Q: The target is a bacterial protein of the aminoglycoside phosphotransferase family, possibly just one domain of it, and the starting design is a 75-residue minibinder.

Target: MEKEHRWLPELARALPLPIPVPLAMGRPGAAYPFAWSVYGWIDGTPATFESVVDPIRFAEGLADFVAALRSIDASQGPQPGKHNWFRGATLRTYEVQALGALDELRGHIDVAPAYEVWTQALEAQWDGTDVWFHGDLAKGNLLLEDGQLVAVIDFGTCGVGDPACDLAIAWTLLSADGRDVFRKRLGVDDATWARGRGWALWKTLVSYANSLSEDGADARDTRRVLSAILTDRG

Starting design: SLEGVKYVVSVKKKEGRYEVQILREKGEPKVLVKIPVSEDIDDGEMELLRELIPDLIYFVAGMLKEMEEEERRRQ

Structure prediction before any mutation:
Amino acid sequence: MEKEHRWLPELARALPLPIPVPLAMGRPGAAYPFAWSVYGWIDGTPATFESVVDPIRFAEGLADFVAALRSIDASQGPQPGKHNWFRGATLRTYEVQALGALDELRGHIDVAPAYEVWTQALEAQWDGTDVWFHGDLAKGNLLLEDGQLVAVIDFGTCGVGDPACDLAIAWTLLSADGRDVFRKRLGVDDATWARGRGWALWKTLVSYANSLSEDGADARDTRRVLSAILTDRG
Amino acid sequence: SLEGVKYVVSVKKKEGRYEVQILREKGEPKVLVKIPVSEDIDDGEMELLRELIPDLIYFVAGMLKEMEEEERRRQ
């Protein structure tokens, strides 16, 4: 909350799309016993895989947004920590959860390719250069108007560090052709791409395992995303 | 809704917490209010949060009016 109020005005000046405008913030007190914050509303419809009209143009716009974000001076930005659930730090933070989800999915999927993706992600070294990232770049935080990307919202997990966590969107939302355009336009090296694939895998495995314990509301989309992660040739 | 102003209230699950979001659909400025709460919040606490939303909206409206008055004084 305080992080967004501090940083969003500065980030907004460099970004090519609208992002939330913080207006006011309140702490627990006599008037209201919970913390709260107020943002200007941004119109648009959260993205779905099916609602993207021009996948190539969408991928280019998303790449341009991420590129602009990583170009902002990171020297004073918030380092990974509890405030952003360690986005920008090592993917090992989530290893117990990812491997636990894989264990729950044994017998539902072929787990061997997932272990390979995970291992490669952990072995791919980050060069240590801090850059800005969104931290939760997900379809629900991308707003569309007439199938076109018009805004990016919810910077609650933003920070500086390893930007690979923002690459998960390439598998969770983009088509194969869109993913290739996204990677090429951003200029993502093999190591960073491998780490990003690991972030996508962690997110997807947890979602899939949770769908098994519920009435399977998201299982079809999660299976599509998992297939994209496990069969991608990049 | 409160007094002809319509609000949409929703709850979003984030990792390790819930986020209650209140959209003011009518009036200016059009705003989103967020209330981050622990994932461990119980049903009684969640009900209290919901019951007090009108109080929060009244408080936010007052703060926004003060901000508008301060801007006017700088004219």
């Amino acid at each position: 909350m305080e992080k967004e109020h501090r940083w969003l005005p500065e980030l907004a000046r460099a970004l090519p799309l609208p992002i939330p405008v913080p207006l006011a913030m309140g702490r627990p007190g006599a008037a209201y016993p919970f913390a709260w914050s107020v943002y200007g509303w941004i119109d648009g419809t959260p993205a779905t895989f099916e609602s993207v009209v021009d996948p190539i143009r969408f991928a280019e716009g998303l790449a341009d947004f991420v590129a602009a974000l990583r170009s902002i001076d990171a020297s004073q930005g918030p380092q990974p920590g509890k405030h952003n659930w360690f986005r920008g730090a090592t993917l090992r933070t989530y290893e117990v959860q990812a491997l636990g989800a894989l264990d729950e999915l044994r017998g539902h999927i072929d787990v061997a390719p997932a272990y390979e993706v995970w291992t490669q992600a952990l072995e791919a070294q980050w060069d240590g250069t801090d850059v800005w990232f969104h931290g939760d770049l997900a379809k629900g935080n991308l707003l569309l108007e007439d199938g076109q990307l018009v805004a990016v919202i919810d910077f609650g997990t933003c920070g500086v560090g390893d930007p690979a966590c923002d690459l998960a969107i390439a598998w969770t939302l983009l088509s194969a052709d869109g993913r290739d355009v996204f990677r090429k336009r951003l200029g993502v090296d093999d190591a960073t791409w491998a780490r990003g694939r690991g972030w996508a895998l962690w997110k997807t495995l947890v979602s899939y395992a949770n769908s098994l314990s519920e009435d399977g509301a998201d299982a079809r989309d999660t299976r599509r995303v998992l297939s994209a992660i496990l069969t991608d040739r990049g | 809704s409160l007094e002809g102003v319509k609000y949409v209230v929703s709850v979003k699950k984030k990792e390790g917490r819930y986020e209650v979001q209140i959209l003011r659909e009518k009036g200016e400025p059009k705003v989103l209010v967020k209330i981050p709460v622990s994932e461990d919040i119980d049903d009684g606490e969640m009900e209290l949060l919901r019951e007090l939303i009108p109080d929060l909206i009244y408080f936010v409206a007052g703060m926004l009016k003060e901000m508008e008055e301060e801007e006017r004084r700088r004219q």

How does the binder sit?

A: All structures here are predicted, and every verdict on binding is computed from them rather than measured. The binder's third strand pairs with a target strand, its Lys30, Leu32 and Lys34 making backbone hydrogen bonds to the target's Trp41, Tyr39 and Ser37. The binder's helix lays Leu49, Leu52, Leu56, Phe59, Val60 and Met63 over a largely aromatic patch formed by target Tyr32, Pro33, Phe34, Trp36 and Val38. Binder Lys14, Glu15 and Lys30 add salt bridges to target Asp154, Arg87 and Asp43, respectively.

Q: What does the mutation L49Y do to the binder?

A: Computed binding goes down sharply. Leu49, in the helix, rests against target Phe34, and with tyrosine there the binder cannot be placed reliably. A larger ring with a polar tip may fit that spot poorly.

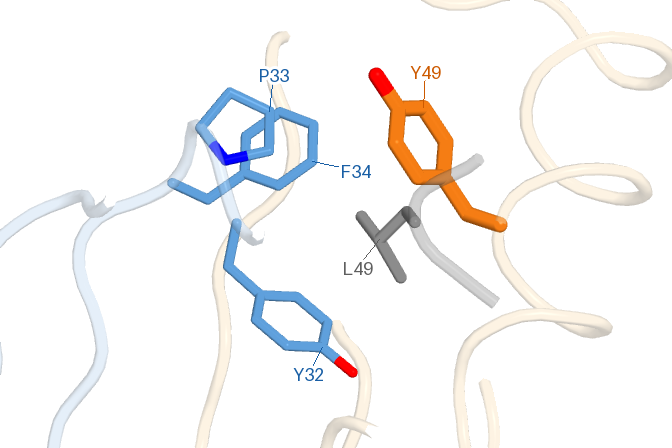
L49Y is shown with the old side chain in gray, the new one in orange, and target Tyr32, Pro33 and Phe34 in blue. Only one of the repeated predictions is pictured each time, with dashes for its possible hydrogen bonds; the text goes by what most predictions agree on, which may be fewer bonds.

Q: What about V9I/E25Q/F59Y?

A: The combination is predicted to be neutral, so the starting design remains the current lead. Binder strand positions 9 and 25 have no lasting contact with the target before or after. In the helix, Tyr59 meets target Trp36 as phenylalanine does, preserving an aromatic pairing.

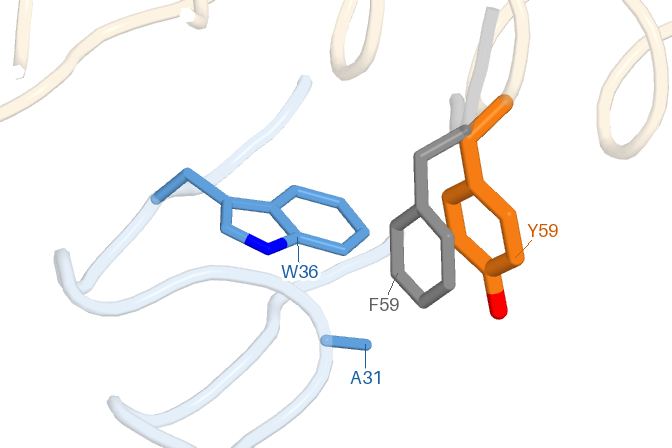
F59Y is shown beside target Ala31 and Trp36.

Q: How does L49R/L52F/M63V fare?

A: It brings a large predicted loss, with no dependable binding arrangement. All three helix positions normally cover the aromatic patch: Leu49 meets target Phe34, Leu52 meets target Tyr32 and Pro33, and Met63 meets target Trp36. Added charge and altered shape could both disturb that fit, but no single mutation can be blamed.

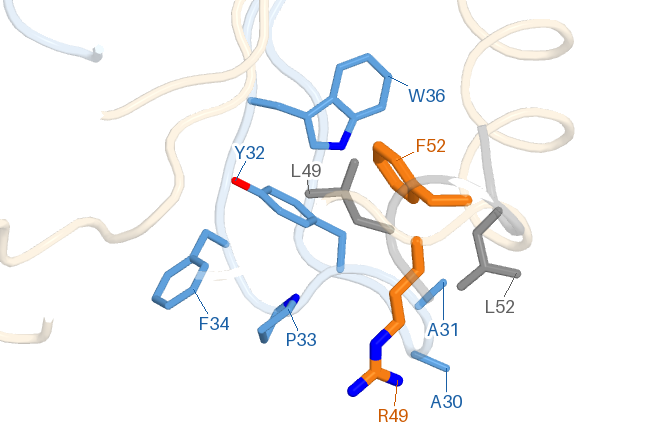
L52F and L49R appear with target residues including Tyr32, Pro33, Phe34 and Trp36.

Q: And V37M?

A: This variant is expected to be a much weaker binder. Val37, on the third strand, only grazes target Phe34, yet methionine leaves the binder's position uncertain. The longer side chain may lack room, or the strand may favor branched valine.

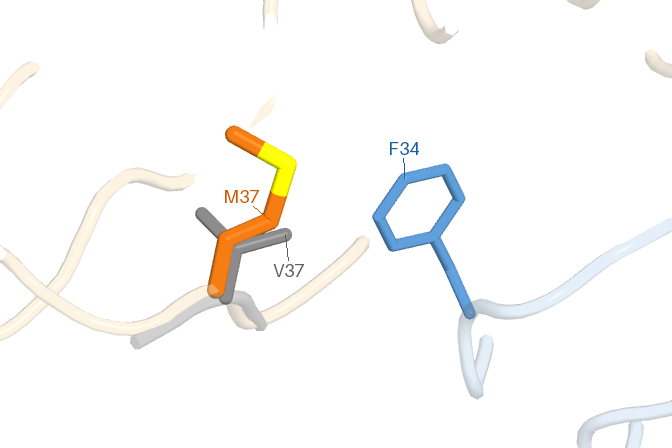
V37M is drawn next to target Phe34.

Q: What happens with R24M/K26R/E71L?

A: Computed binding goes up, and this becomes the current lead. Positions 24 and 26 on the second strand and 71 in the helix make no stable target contact in either form. Elsewhere, binder Lys30 loses its salt bridge to target Asp43, and binder Ile35 leaves target Phe34, so the contacts do not explain the gain.

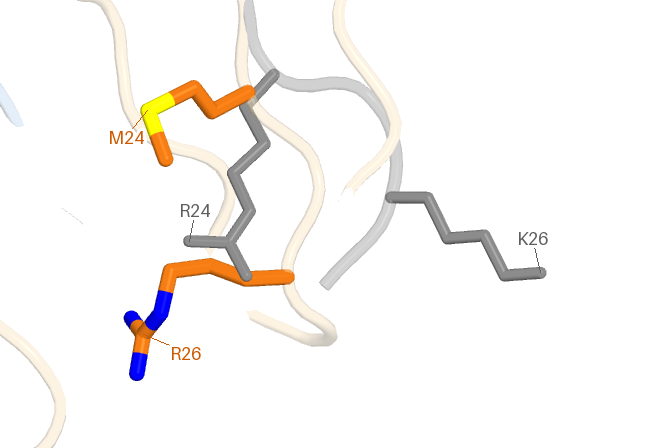
R24M and K26R are shown with no target residue near enough to draw.

Q: What does V31R do on that background?

A: It is predicted to be neutral and is not kept. Val31, on the third strand, touches target Val38, whereas arginine reaches target Leu23, perhaps using the nonpolar stretch of its side chain. Binder Ile35 also regains target Phe34.

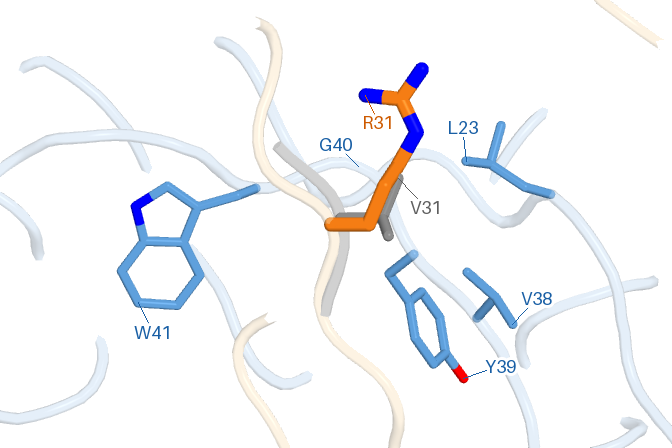
V31R appears among target Leu23, Val38, Tyr39 and Trp41.

Q: What about F59Y alone?

A: It gives a predicted gain and joins the current lead. Tyr59 keeps the helix against target Trp36 and also reaches target Ala31. Binder Leu48 picks up target Pro33, although binder Glu15 comes near the similarly charged target Asp136. Broader helix packing may be the benefit. The earlier neutral variant containing F59Y has other mutations and a different background, so context appears to matter.

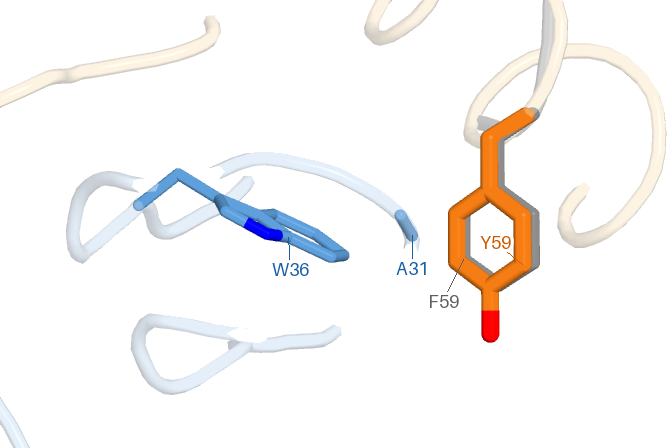
F59Y is drawn with target Ala31 and Trp36.

Q: How does L56K compare?

A: It underperforms badly in silico. Lysine still lies against target Tyr32 and Trp36, as the helix leucine does, but probably pays for placing a charge in nonpolar surroundings. Among other shifts, binder Val33 loses target Val38, and binder Ile35 trades target Tyr32 for Phe34. A restored salt bridge to target Asp43 does not compensate.

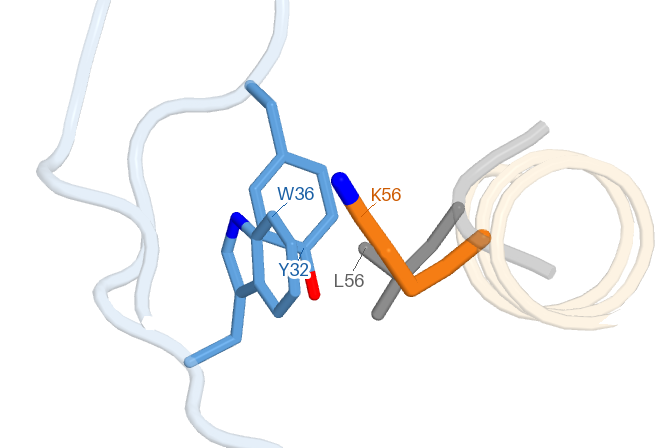
L56K is shown beside target Tyr32 and Trp36.

Q: What does L49Y do in the current lead?

A: The predicted loss is again large. This time tyrosine retains leucine's packing with target Phe34 and its backbone hydrogen bond to target Tyr32, but neighboring binder Leu48 loses target Pro33. Both results suggest that this helix site accommodates leucine better than the bulkier ring.

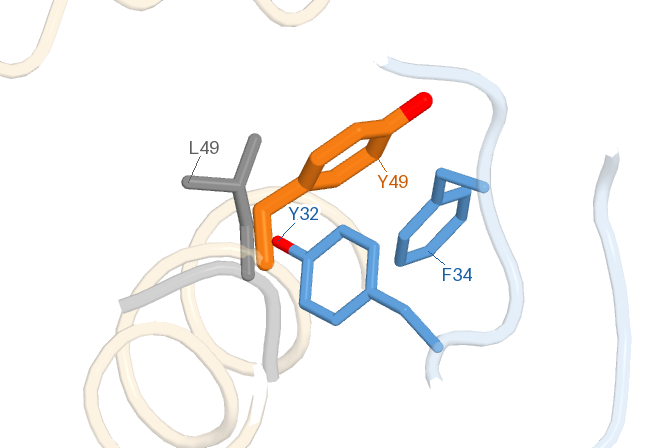
L49Y appears with target Tyr32 and Phe34.

Q: And L23Y/L32M/V60M?

A: Computed binding falls steeply. On the binder's strands, Tyr23 still touches target Trp41, while Met32 keeps its backbone bond to target Tyr39 but gives up packing with that tryptophan. In the helix, Met60 retains target Trp36 and Val38. Polar contacts appear elsewhere, while binder Ile35 and Leu49 lose contacts with target Tyr32. Poorer coverage of these aromatics is a plausible cause, though the mutations' effects cannot be separated.

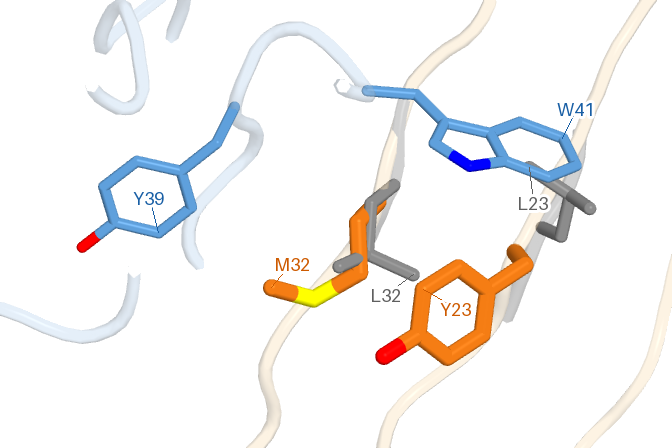
L32M and L23Y are drawn with target Tyr39 and Trp41.

Q: What is the effect of I35Y?

A: It is predicted to be strongly deleterious. Ile35, on the third strand, sits against target Tyr32 in the current lead, and the variant yields no trustworthy placement. Tyrosine may be too large to fit between the paired strand and the target's aromatic loop.

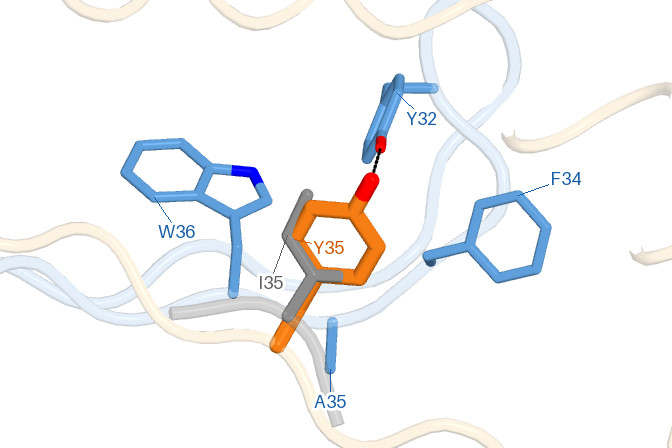
I35Y is shown among target Tyr32, Phe34, Ala35 and Trp36.

Q: How about R17F/L23I/L49E?

A: A much weaker binder is expected, and how it would dock is unclear. On the second strand, the original Arg17 touches target Trp85 and Leu23 touches target Trp41, while helix residue Leu49 covers target Phe34. A carboxylate beside that ring seems unfavorable, consistent with the other losses involving position 49, but the strand mutations may contribute too.

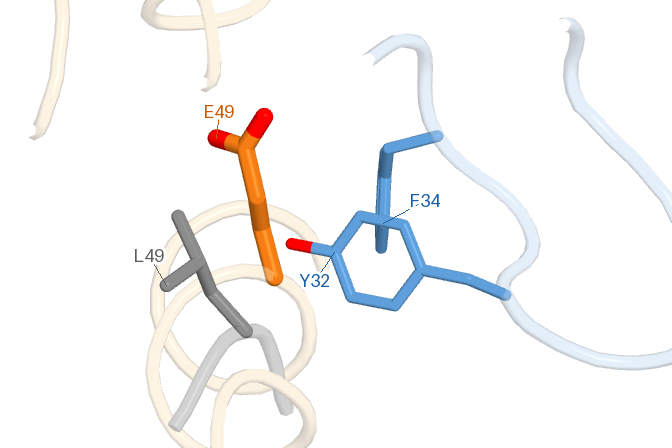
L49E appears beside target Tyr32 and Phe34.

Q: What does V9I do alone?

A: It outperforms the current lead in silico and is carried forward. Neither side chain at this first-strand position holds a target contact. Elsewhere, binder Glu15 gains a backbone hydrogen bond to target Trp85 and leaves target Asp136, binder Lys30 regains target Asp43, and binder Pro36 meets target Ala35. Some third-strand packing is lost. The extra methyl group may act indirectly by adjusting the binder's own fold, a benefit not evident in the earlier V9I/E25Q/F59Y combination.

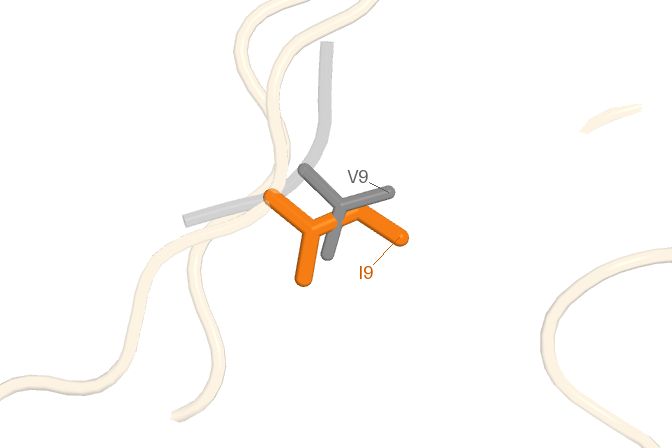
V9I is shown with no target residue within drawing range.

Q: What comes of R17H/P29V/I57R?

A: There is a predicted gain, making this the current lead. The positions lie on the second strand, third strand and helix, and none consistently touches the target just before or after the change. Binder Ile35 and Ile41 gain contact with target Phe34, and binder Pro36 with target Met1, while binder Leu48 and Leu52 shed some contacts with the aromatic loop. This repacking may help, but no one mutation can take the credit.

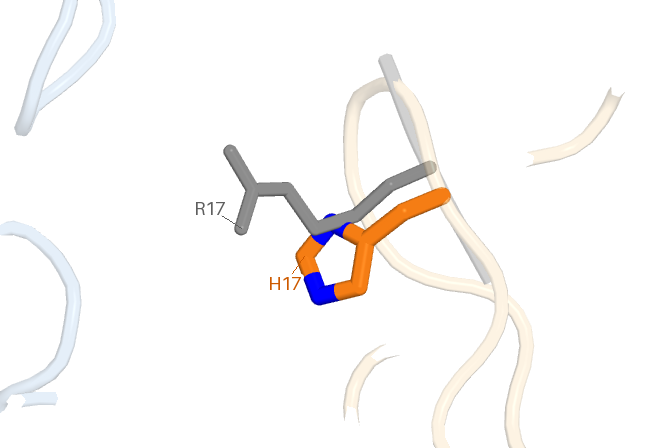
R17H is drawn without target residues, none being close enough.

Q: And E51Q?

A: Computed binding is about unchanged, so Glu51 stays. Both glutamate and glutamine at this helix position lean on target Tyr32, suggesting that the contact depends more on their shared shape than on charge.

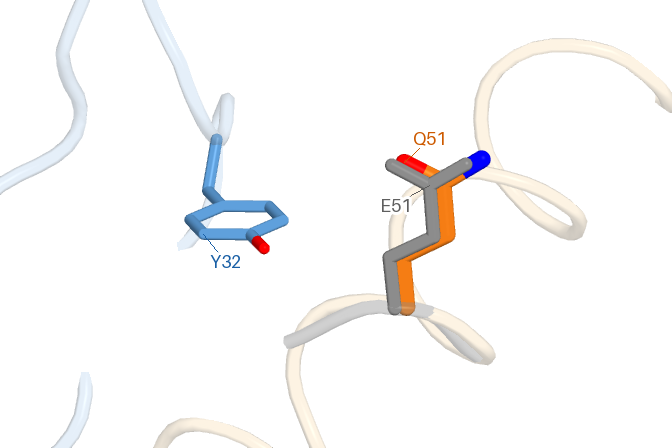
E51Q appears next to target Tyr32.

Q: How does L48F do?

A: It underperforms in silico. Leu48, in the helix, touches target Pro33; phenylalanine keeps that contact and adds target Tyr32, while binder Val37 gains target Phe34. The added contacts do not account for the loss, though a rigid ring might strain the local fit.

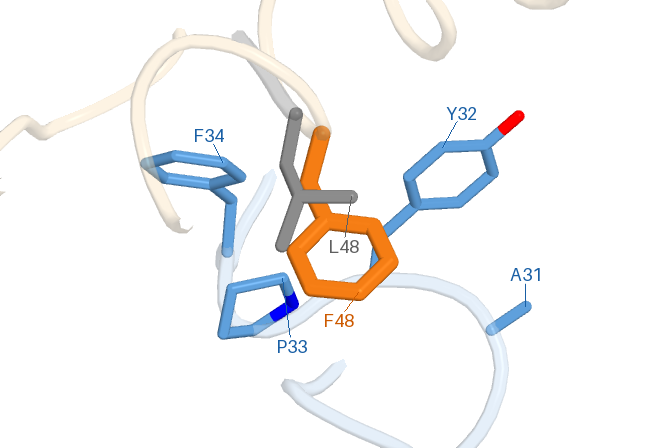
L48F is shown with target Ala31, Tyr32, Pro33 and Phe34.

Q: What about K34D?

A: The mutation is predicted to be deleterious. The third strand keeps its backbone bond to target Ser37, but aspartate loses lysine's packing against target Tyr39. It is probably too short to lie along that ring, and it is generally a poor strand former.

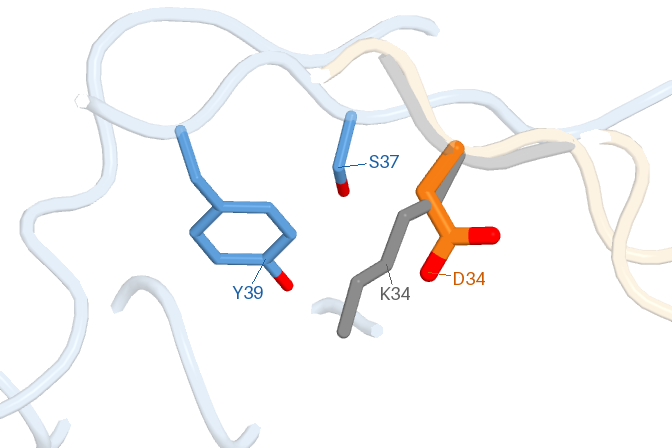
K34D is drawn beside target Ser37 and Tyr39.

Q: What does P36A/M46L/P54V change?

A: It performs about the same in silico and is not adopted. On the third strand, Ala36 exchanges proline's contact with target Met1 for a backbone hydrogen bond to target Ala35. Helix positions 46 and 54 remain without regular target contact. Binder Leu52 gains target Trp36 as binder Met63 loses target Ala24, so the changes may balance.

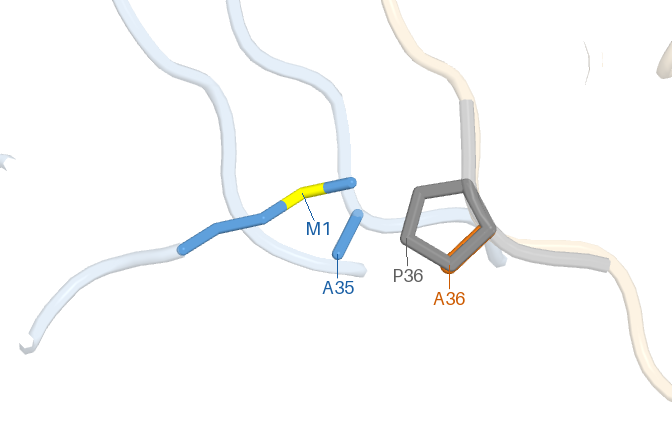
P36A appears with target Met1 and Ala35.

Q: Which design comes out best overall?

A: The one carrying V9I/R17H/R24M/K26R/P29V/I57R/F59Y/E71L. It is expected to be a much stronger binder than the starting design, and its interface is predicted with confidence.

Its sequence is: SLEGVKYVISVKKKEGHYEVQILMERGEVKVLVKIPVSEDIDDGEMELLRELIPDLRYYVAGMLKEMEEELRRRQ

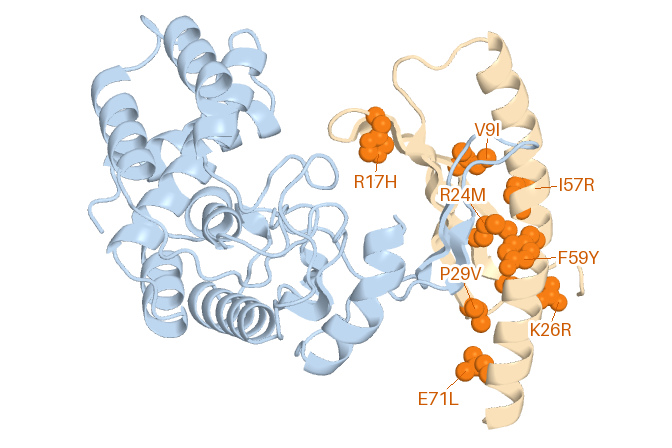
The whole final complex shows the target in pale blue and the binder in pale orange, with side chains that differ from the start as orange spheres.

Q: What does this target want from a binder?

A: The predictions favor a paired strand beside a closely fitted, mostly nonpolar helix face. Binder Lys30, Leu32 and Lys34 supply the backbone pairing. Leucines at binder positions 23 and 32 suit target Trp41, and a long side chain at binder position 34 suits target Tyr39. Binder Lys14, Glu15 and Lys30 complement the charges of target Asp154, Arg87 and Asp43.

Over the target's aromatic patch, the predictions favor the binder's aliphatic Ile35, Val37, Leu48, Leu49, Leu52 and Leu56. Binder Tyr59 covers target Trp36, binder Asp55 hydrogen-bonds to target Tyr32, and binder Met63 and Met67 cover target Leu23.

In the binder, they argue against aromatic rings at 35, 48 and 49, methionine at 37, aspartate at 34, and charge at 56 and probably 49. Positions 31 and 51 appear more tolerant. Apart from F59Y, the retained mutations lie outside the direct contacts, so the predictions favor preserving the interface core while varying the scaffold around it.